# Antibody Fv substitutions against a Bacillota resolvase

Target, the resolvase protein or one domain of it (residues unprefixed): MSSVKFGYMRVSTFDQNLDRQEQQLKEVGCEQIFYEKITGTKRDRPELNRMLEFLRPGDTVIVTDLTRLSCSTKDLLEITELIATKGAHLQSLKES

Starting Fv (heavy chain H:, light chain L:, each numbered sequentially): VH: QVQLQQSGPELVRPGASVKMSCKASGYKFTFYSMHWVKQRPGQALEWIGMIDSLSGYETLNQKFRGKATLNVDKSSNTAYMQLSSLTSEDSAVYYCARLWGSENYWGQGTTLTVSS VL: DIQMTQSPASLSASVGETVTITCRASENIGDYFTWYQQKQGKSPQLLVYNADNLAEGVPSRFSGSGSGTQFSLKINSLQPEDFGGYFCQHQNPYGVTFGGGTKLEVK

Co-folded model of the target and the binder:
Amino acid sequence: MSSVKFGYMRVSTFDQNLDRQEQQLKEVGCEQIFYEKITGTKRDRPELNRMLEFLRPGDTVIVTDLTRLSCSTKDLLEITELIATKGAHLQSLKES
Amino acid sequence: QVQLQQSGPELVRPGASVKMSCKASGYKFTFYSMHWVKQRPGQALEWIGMIDSLSGYETLNQKFRGKATLNVDKSSNTAYMQLSSLTSEDSAVYYCARLWGSENYWGQGTTLTVSS
Amino acid sequence: DIQMTQSPASLSASVGETVTITCRASENIGDYFTWYQQKQGKSPQLLVYNADNLAEGVPSRFSGSGSGTQFSLKINSLQPEDFGGYFCQHQNPYGVTFGGGTKLEVK
């Protein structure tokens, strides 16, 4: 069973660094990147939830920085616990 | 132990709606999606959709859009599926399932009979 | 949409024989592939996950193989309890697809 690197990006009309963010994730070997569309005031994150459901032990979630997962400390801790519960790892390129 | 306990059999008339439940225990309900699967007598399994137990975000097989609606109640660790505008083609056994690698768990099934 | 083509649809065999059931995916799915057994009137039971990992409690006469687009389930030395239904499944983050199933009947 091979370990998979999953990239997660948040995409908005104001983010002028989308190509750079995607390139950084590809350079570290992300085999699949999940793209979350940010729309209006809604906080639904279907792509994050799909990625988290798909994780298997030994997989790694990679983001360019932790704020891409959440700006809330409580929410970030819950996401981190979920990833660990599935036997996977979280890596942030900025914070590592 | 993980258990998925489904509601009992339903006998309904064409045109009605039905709501069935799937109560989960033995794991963190909000960490996994709940899947729903249809099986007519003697037929293959057919994926209806899934619902993210934390957010309530549903993903449906296109065939079931307008037919099935998925919901969760996080406080009771229960997933629900409602089927609308019932016809005889909806007569089947319906399963809930948690489908994740080696941790693959199925409910016992709910039999729906649509009879005039 | 990914299609799973399972064959044969029906198979007759005797106790002690070795049988093989196959599934083909319409595109490369890696090892995101599962085999189930289903007895009449019962919910599916996991046999093989991740294409070639035997589920807990499954006898060693069962084996799964394959990756990419071609997958096989082999049952060595059939026992009376092995007759019934078999289904393949693929899952990705956006959905689930089942094969059409194989009915394994005693000859």
């Amino acid at each position: 069973m091979s370990s998979v690197k999953f990239g997660y990006m948040r995409v908005s009309t104001f983010d002028q660094n989308l190509d750079r963010q995607e390139q950084q994730l590809k350079e570290v070997g992300c085999e699949q990147i999940f793209y979350e569309k940010i729309t209006g005031t809604k906080r639904d994150r279907p792509e994050l939830n799909r990625m988290l459901e798909f994780l298997r032990p030994g997989d790694t979630v990679i983001v360019t920085d932790l704020t891409r997962l959440s700006c809330s400390t409580k929410d970030l801790l819950e996401i981190t616990e979920l990833i660990a519960t599935k036997g996977a790892h979280l890596q942030s390129l900025k914070e590592s | 132990q993980v258990q998925l306990q489904q509601s009992g059999p339903e006998l309904v008339r064409p045109g009605a709606s039905v709501k069935m439940s799937c109560k989960a225990s033995g794991y963190k309900f909000t960490f996994y999606s709940m899947h729903w699967v249809k099986q007519r007598p003697g037929q293959a399994l057919e994926w209806i959709g899934m619902i993210d137990s934390l957010s309530g975000y549903e993903t449906l097989n296109q065939k079931f859009r307008g037919k099935a609606t998925l919901n969760v109640d996080k406080s009771s660790n229960t997933a629900y599926m409602q089927l609308s505008s019932l016809t005889s083609e909806d007569s089947a056994v319906y399963y809930c399932a948690r489908l994740w690698g080696s941790e693959n768990y199925w409910g016992q099934g709910t039999t729906l009979t649509v009879s005039s | 949409d990914i299609q799973m083509t399972q064959s044969p649809a029906s198979l007759s065999a005797s106790v002690g024989e070795t049988v093989t059931i196959t599934c083909r995916a319409s595109e490369n799915i890696g090892d995101y592939f599962t085999w189930y057994q289903q007895k009449q009137g019962k919910s599916p039971q996991l046999l093989v996950y991740n294409a070639d990992n035997l589920a807990e409690g499954v006898p060693s006469r069962f084996s799964g193989s394959g990756s990419g687009t071609q997958f096989s389930l082999k049952i060595n030395s059939l026992q009376p309890e092995d007759f019934g239904g078999y289904f393949c499944q693929h899952q990705n983050p956006y959905g689930v697809t089942f094969g059409g199933g194989t009915k394994l009947e005693v000859k």

All structures and binding outcomes here were predicted by computer rather than measured.

## H:Y32M, H:Y57K and L:Y94F

H:Y32 lay against K86 and H:Y57 against P46, while L:Y94 hydrogen-bonded to E47 and touched R50. Replacing them with methionine, lysine and phenylalanine gave a mutant that ranked far lower than the parent sequence. No reliable complex emerged, so the loss of two rings could not be separated from that of the bond to E47.

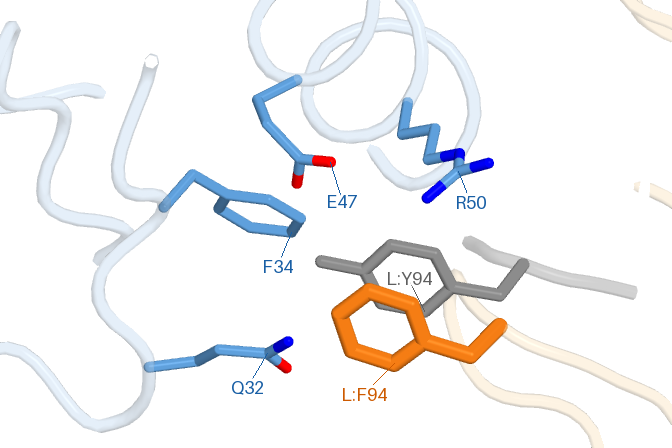
L:Y94F near Q32, F34, E47 and R50, with the old side chain gray, the new one orange and target residues blue. Only one of the repeated predictions is pictured each time, with dashes for its possible hydrogen bonds; the discussion ignores those that don't recur across predictions.

## H:F31L and L:D31N

H:F31 rested on the helix bearing E81, L82 and T85, and L:D31 formed a salt bridge with R56. With leucine and asparagine there, the design ranked far lower and its placement was uncertain. A smaller hydrophobic surface, a neutralized charge or both may have been responsible.

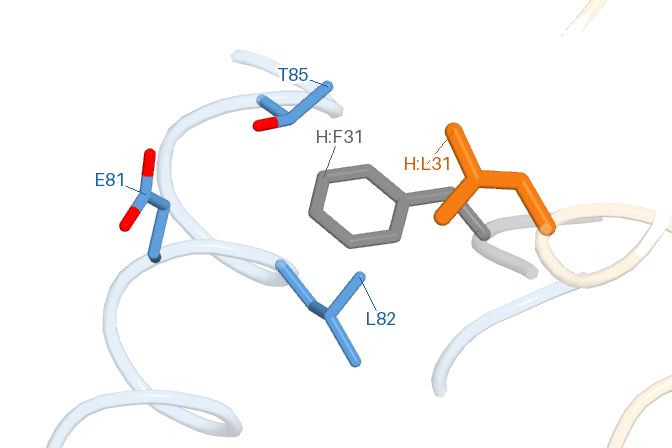
H:F31L beside E81, L82 and T85.

## H:L99F, L:Y32F and L:Y94F

Phenylalanine replaced H:L99, which grazed E53; L:Y32, which contacted F54 and R56; and L:Y94, the partner of E47. This mutant ranked far lower, without a dependable binding mode. Added bulk in CDR-H3 or the missing hydroxyls might explain it.

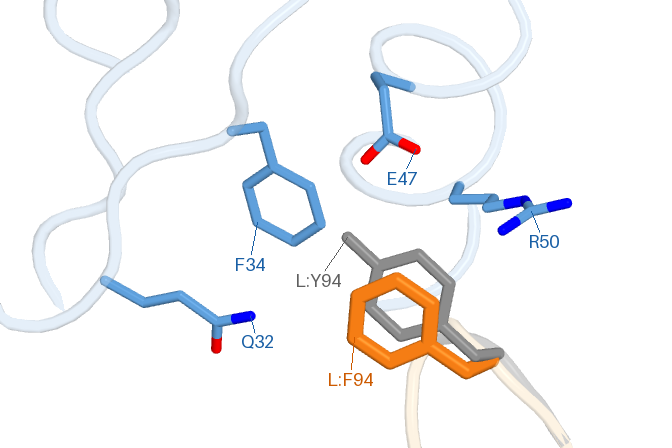
L:Y94F overlaid on the parent pose, near Q32, F34, E47 and R50.

## H:Y32L, H:W100A and L:P93I

H:Y32 touched K86. H:W100 hydrogen-bonded to the backbone of E53 and L55 and lay against L55, P57 and K86, while L:P93 nestled against F34, R50 and F54. Their joint replacement ranked far lower, and the Fv could not be placed with confidence. Alanine offers little of tryptophan's surface, and losing proline may have loosened CDR-L3.

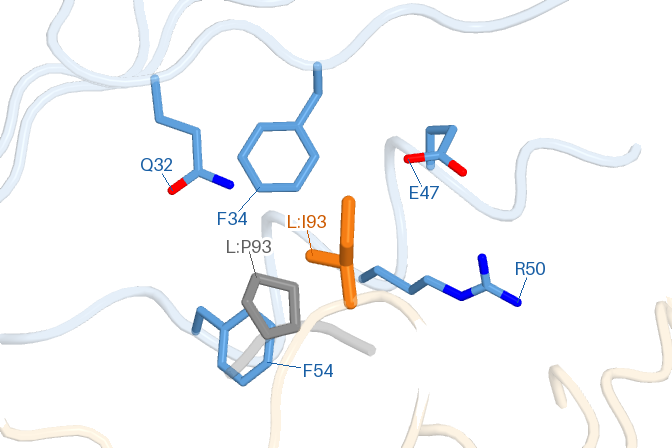
L:P93I among Q32, F34, E47, R50 and F54.

## H:Y32D, H:Y57W and L:Y94L

The tyrosines contacting K86, P46 and the E47/R50 pair became aspartate, tryptophan and leucine, respectively. The result ranked far lower. Aspartate could in principle pair with K86, but the model settled on no arrangement that would show this or reveal which substitution hurt.

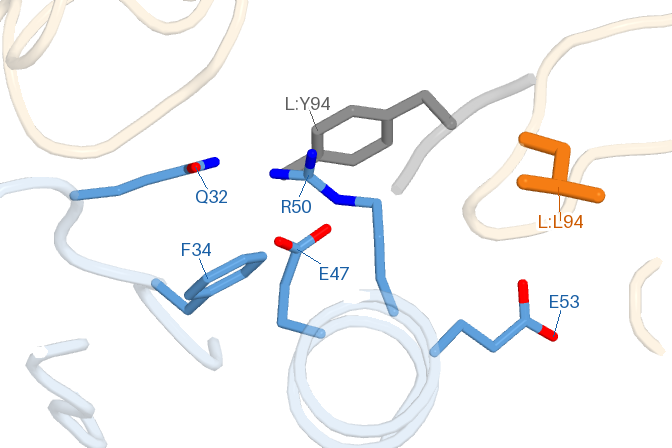
L:Y94L with Q32, F34, E47, R50 and E53.

## H:S33A, H:T59D and L:D31I

H:S33 bonded to E53 through its backbone, H:T59 hydrogen-bonded to R50, and L:D31 paired with R56. Changing all three produced a far lower-ranking mutant with no trustworthy geometry. Isoleucine cannot form a salt bridge, which perhaps outweighed any attraction between the new aspartate and R50.

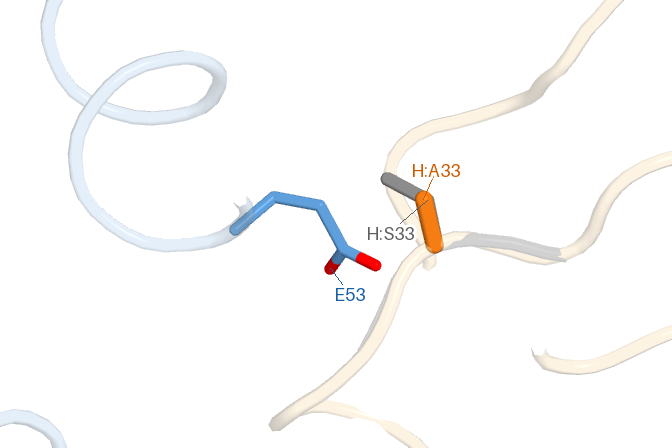
H:S33A superimposed on the parent pose beside E53.

## H:S33N and L:Y94H

Asparagine and histidine replaced the residues bonded to E53 and E47, respectively. The pair ranked far lower, leaving the docking unresolved. Although both newcomers can hydrogen-bond, asparagine may have been too large and histidine too short.

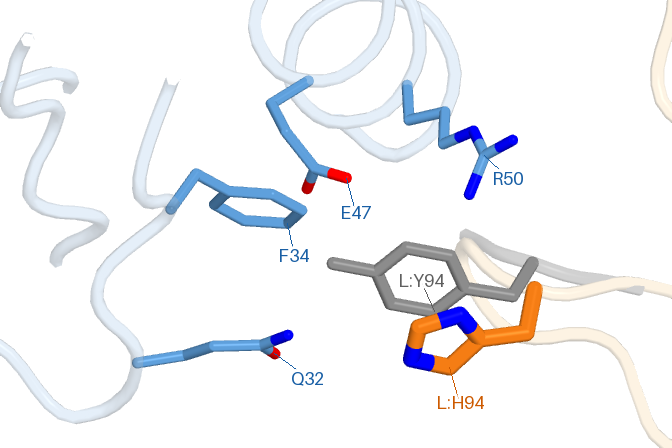
L:Y94H laid over the parent pose, with Q32, F34, E47 and R50.

## L:Y32H and L:Y94W

L:Y32, lying against F54 and R56, became histidine, and L:Y94, against E47 and R50, became tryptophan. This combination ranked lower and gave no credible complex. Ring shape and donor position plausibly mattered beyond aromaticity alone. The starting Fv remained the parent sequence.

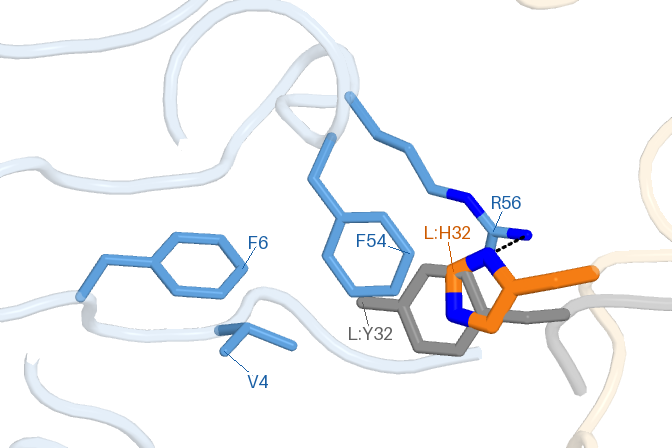
L:Y32H near V4, F6, F54 and R56.

## H:Y32F and H:Y57F

These tyrosines, in CDR-H1 and CDR-H2, leaned on K86 and P46. Removing their hydroxyls gave a mutant that ranked higher and became the parent sequence.

Both rings kept their partners, although H:W100 lost its bond to the E53 backbone. The contacts did not explain the gain. Possibly phenylalanine preserved the packing without the cost of stripping water from a hydroxyl.

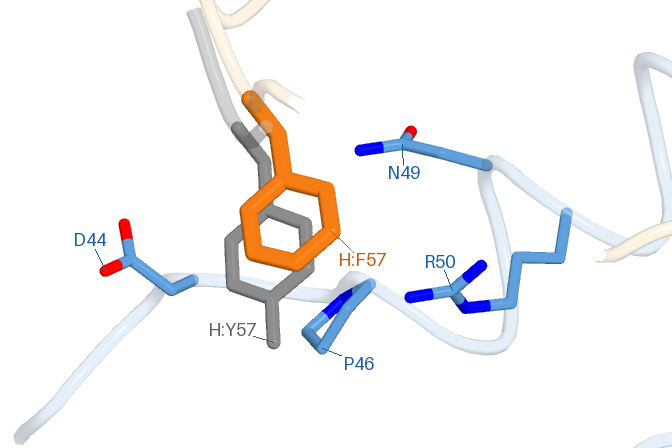
H:Y57F near D44, P46, N49 and R50.

## H:W100Q and H:G101T

In CDR-H3, H:W100 bonded to the L55 backbone and covered P57 and K86, whereas H:G101 made no lasting contact. The glutamine and threonine version ranked lower. Threonine reached R56, but glutamine only brushed L55 and K86, suggesting that the new contact could not make up for the indole's packing and hydrogen bond.

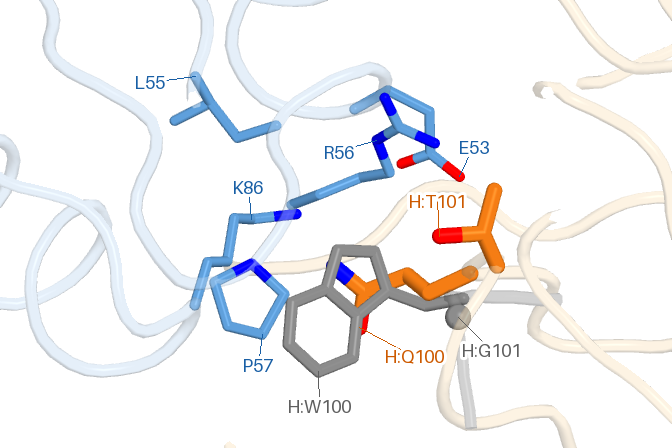
H:W100Q and H:G101T with E53, L55, R56, P57 and K86.

## H:S33R, H:S55G and H:F57I

H:S33 now bonded to E53 through both backbone and side chain, H:S55 bonded to N49, and H:F57 rested on P46. With arginine, glycine and isoleucine in their places, the mutant ranked far lower and had no well-defined position. Arginine complements E53 in charge but may not have fitted, and the ring over P46 was also gone.

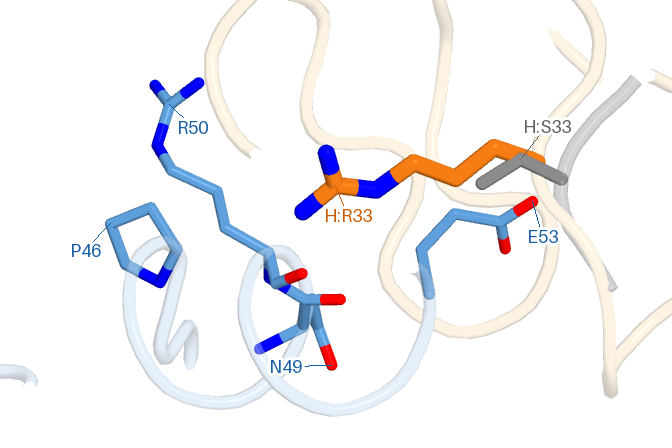
H:S33R near P46, N49, R50 and E53.

## H:S33G, H:M34I and L:Q91K

H:S33 hydrogen-bonded to E53, H:M34 had no persistent target contact, and L:Q91 in CDR-L3 skimmed E53 and F54. This mutant ranked far higher, and all three substitutions were carried forward.

L:K91 formed a salt bridge with E53. H:G33 kept the backbone bond and H:M50 settled against the same glutamate, while H:I34 stayed out of contact and H:D52 lost its bond to N49. The new charge pair was a likely contributor, perhaps helped by the room glycine left, though no substitution was tested alone.

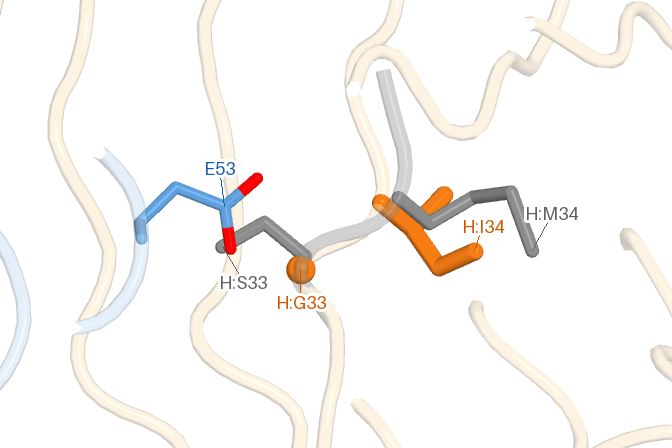
H:S33G and H:M34I beside E53.

## H:W100I and L:Y94L

Aliphatic side chains replaced H:W100, which held the L55 backbone, P57 and K86, and L:Y94, which held E47 and R50. Relative to the new parent sequence, the mutant ranked far lower, and its orientation was unreliable. Neither side chain can hydrogen-bond, so hydrophobicity alone was probably insufficient at one or both sites.

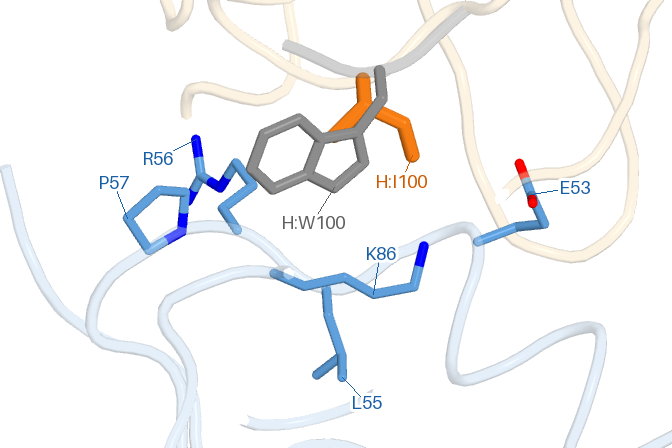
H:W100I near E53, L55, R56, P57 and K86.

## H:D52M, H:L54F and H:S55G

In CDR-H2, H:D52 touched N49, H:S55 hydrogen-bonded to it, and H:L54 had no consistent partner. The triple mutant ranked higher and took over as the parent sequence.

H:F54 lay against L52, E78, I79 and L82, spanning two helices, and its backbone bonded to N49. H:M52 contacted E53 and L82. H:F31 additionally reached E78 and H:F32 reached T85, while H:G55 only grazed N49 and H:G33 lost its bond to E53. Burying the hydrophobic patch probably outweighed the lost bonds. H:S55G had also appeared in a far lower-ranking mutant, so its own contribution remained unclear.

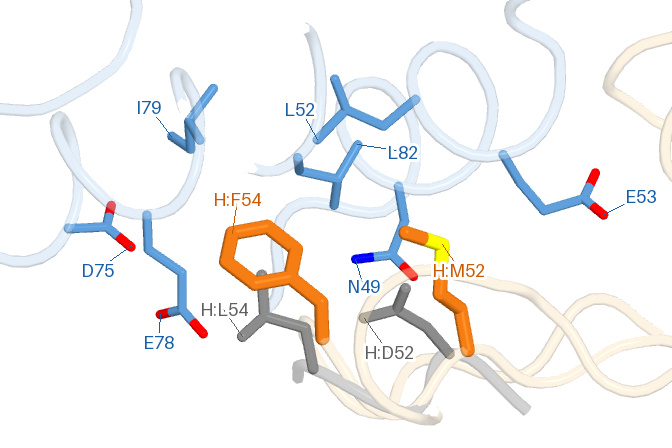
H:L54F and H:D52M with N49, L52, E53, D75, E78, I79 and L82.

## H:G33S, H:M50R and H:G55K

H:G33 and H:G55 lightly touched E53 and N49, respectively, and H:M50 lay against E53. Introducing serine, arginine and lysine yielded a lower-ranking design.

H:S33 hydrogen-bonded to E53, and salt bridges joined H:R50 to E53 and H:K55 to D75. However, H:R50 also sat near the target's own R50, which lost its bond to H:T59. Packing shifted too, with H:F54 leaving L52 as H:M52 reached it, and H:F31 leaving E78. Repulsion and disturbed packing may have cancelled the benefit of the new pairs.

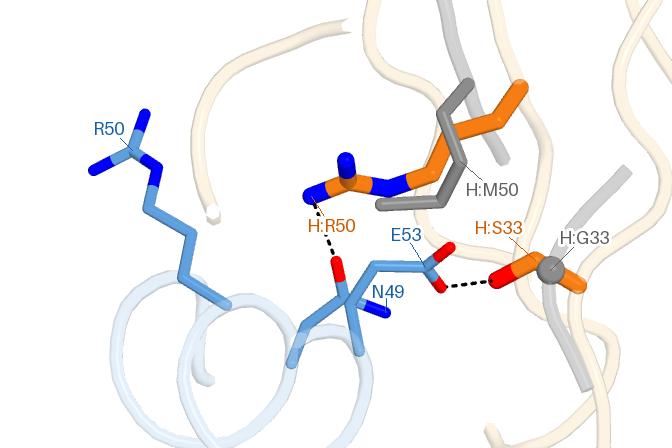
H:M50R and H:G33S near the target's N49, R50 and E53.

## H:F32R, H:G55Q and L:N50S

H:F32 rested on T85 and K86, H:G55 brushed N49, and L:N50 both touched and hydrogen-bonded to R56. The mutant carrying arginine, glutamine and serine ranked far lower.

H:Q55 bonded to N49, and L:S50 kept the bond to R56 while touching M1. H:R32 made only glancing contacts, however, and neighboring H:F31 lost E78, T85 and its backbone bond to K86. Trading a ring for a positive charge beside K86 may have dislodged CDR-H1.

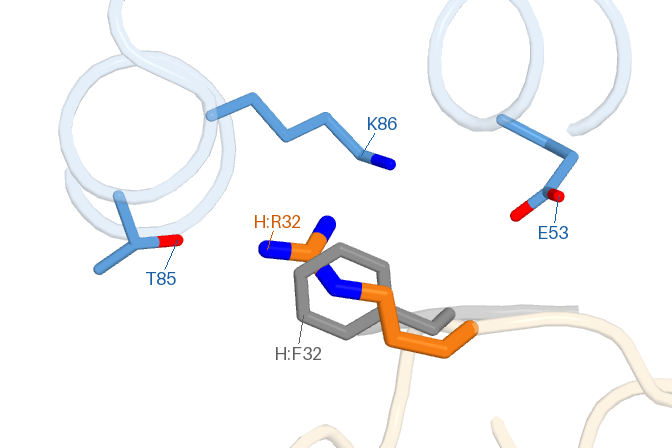
H:F32R beside E53, T85 and K86.

## The final design

The best design combined H:Y32F, H:S33G, H:M34I, H:D52M, H:L54F, H:S55G, H:Y57F and L:Q91K. It ranked far higher than the starting Fv, with a confidently predicted interface.

Final sequence: VH: QVQLQQSGPELVRPGASVKMSCKASGYKFTFFGIHWVKQRPGQALEWIGMIMSFGGFETLNQKFRGKATLNVDKSSNTAYMQLSSLTSEDSAVYYCARLWGSENYWGQGTTLTVSS VL: DIQMTQSPASLSASVGETVTITCRASENIGDYFTWYQQKQGKSPQLLVYNADNLAEGVPSRFSGSGSGTQFSLKINSLQPEDFGGYFCQHKNPYGVTFGGGTKLEVK

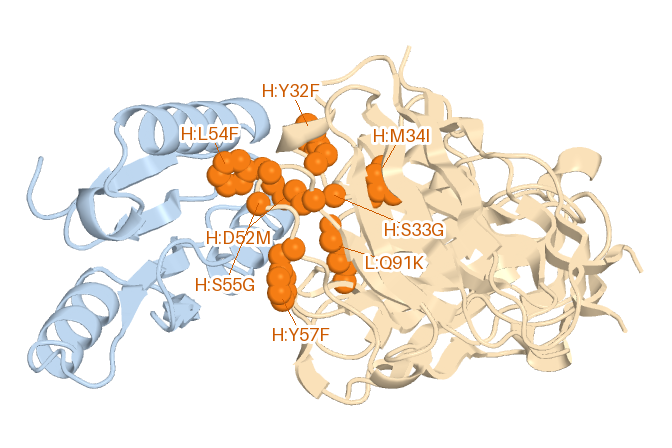
The whole final complex, with the target pale blue, the Fv pale orange and side chains that differ from the start as orange spheres.

## What the predictions favor against this target

The predictions favored nonpolar coverage of two helices: H:F54 and H:M52 over the patch around L52, I79 and L82, H:F31 and H:F32 along the stretch from E78 to K86, and H:F57 on P46. At E53, they favored lysine at L:91 alongside H:M50, a hydrogen bond from H:H35, and the small H:G33.

The remaining anchors combined shape with polarity. H:W100 supplied a broad ring and a donor for the L55 backbone, L:Y94 a ring and hydroxyl for E47, and L:P93 a compact fit against F34 and F54. R56 was held by acidic L:D31, aromatic L:Y32 and polar L:N50, and R50 by the hydroxyl of H:T59.

Mutants that replaced H:W100 or L:Y94, neutralized L:D31, removed the CDR-H1 rings, or put arginine near the target's R50 or K86 all ranked lower. Because substitutions came in groups, these cautions are inferences. Overall, the predictions favored preserving aromatic packing over adding polar bonds at its expense.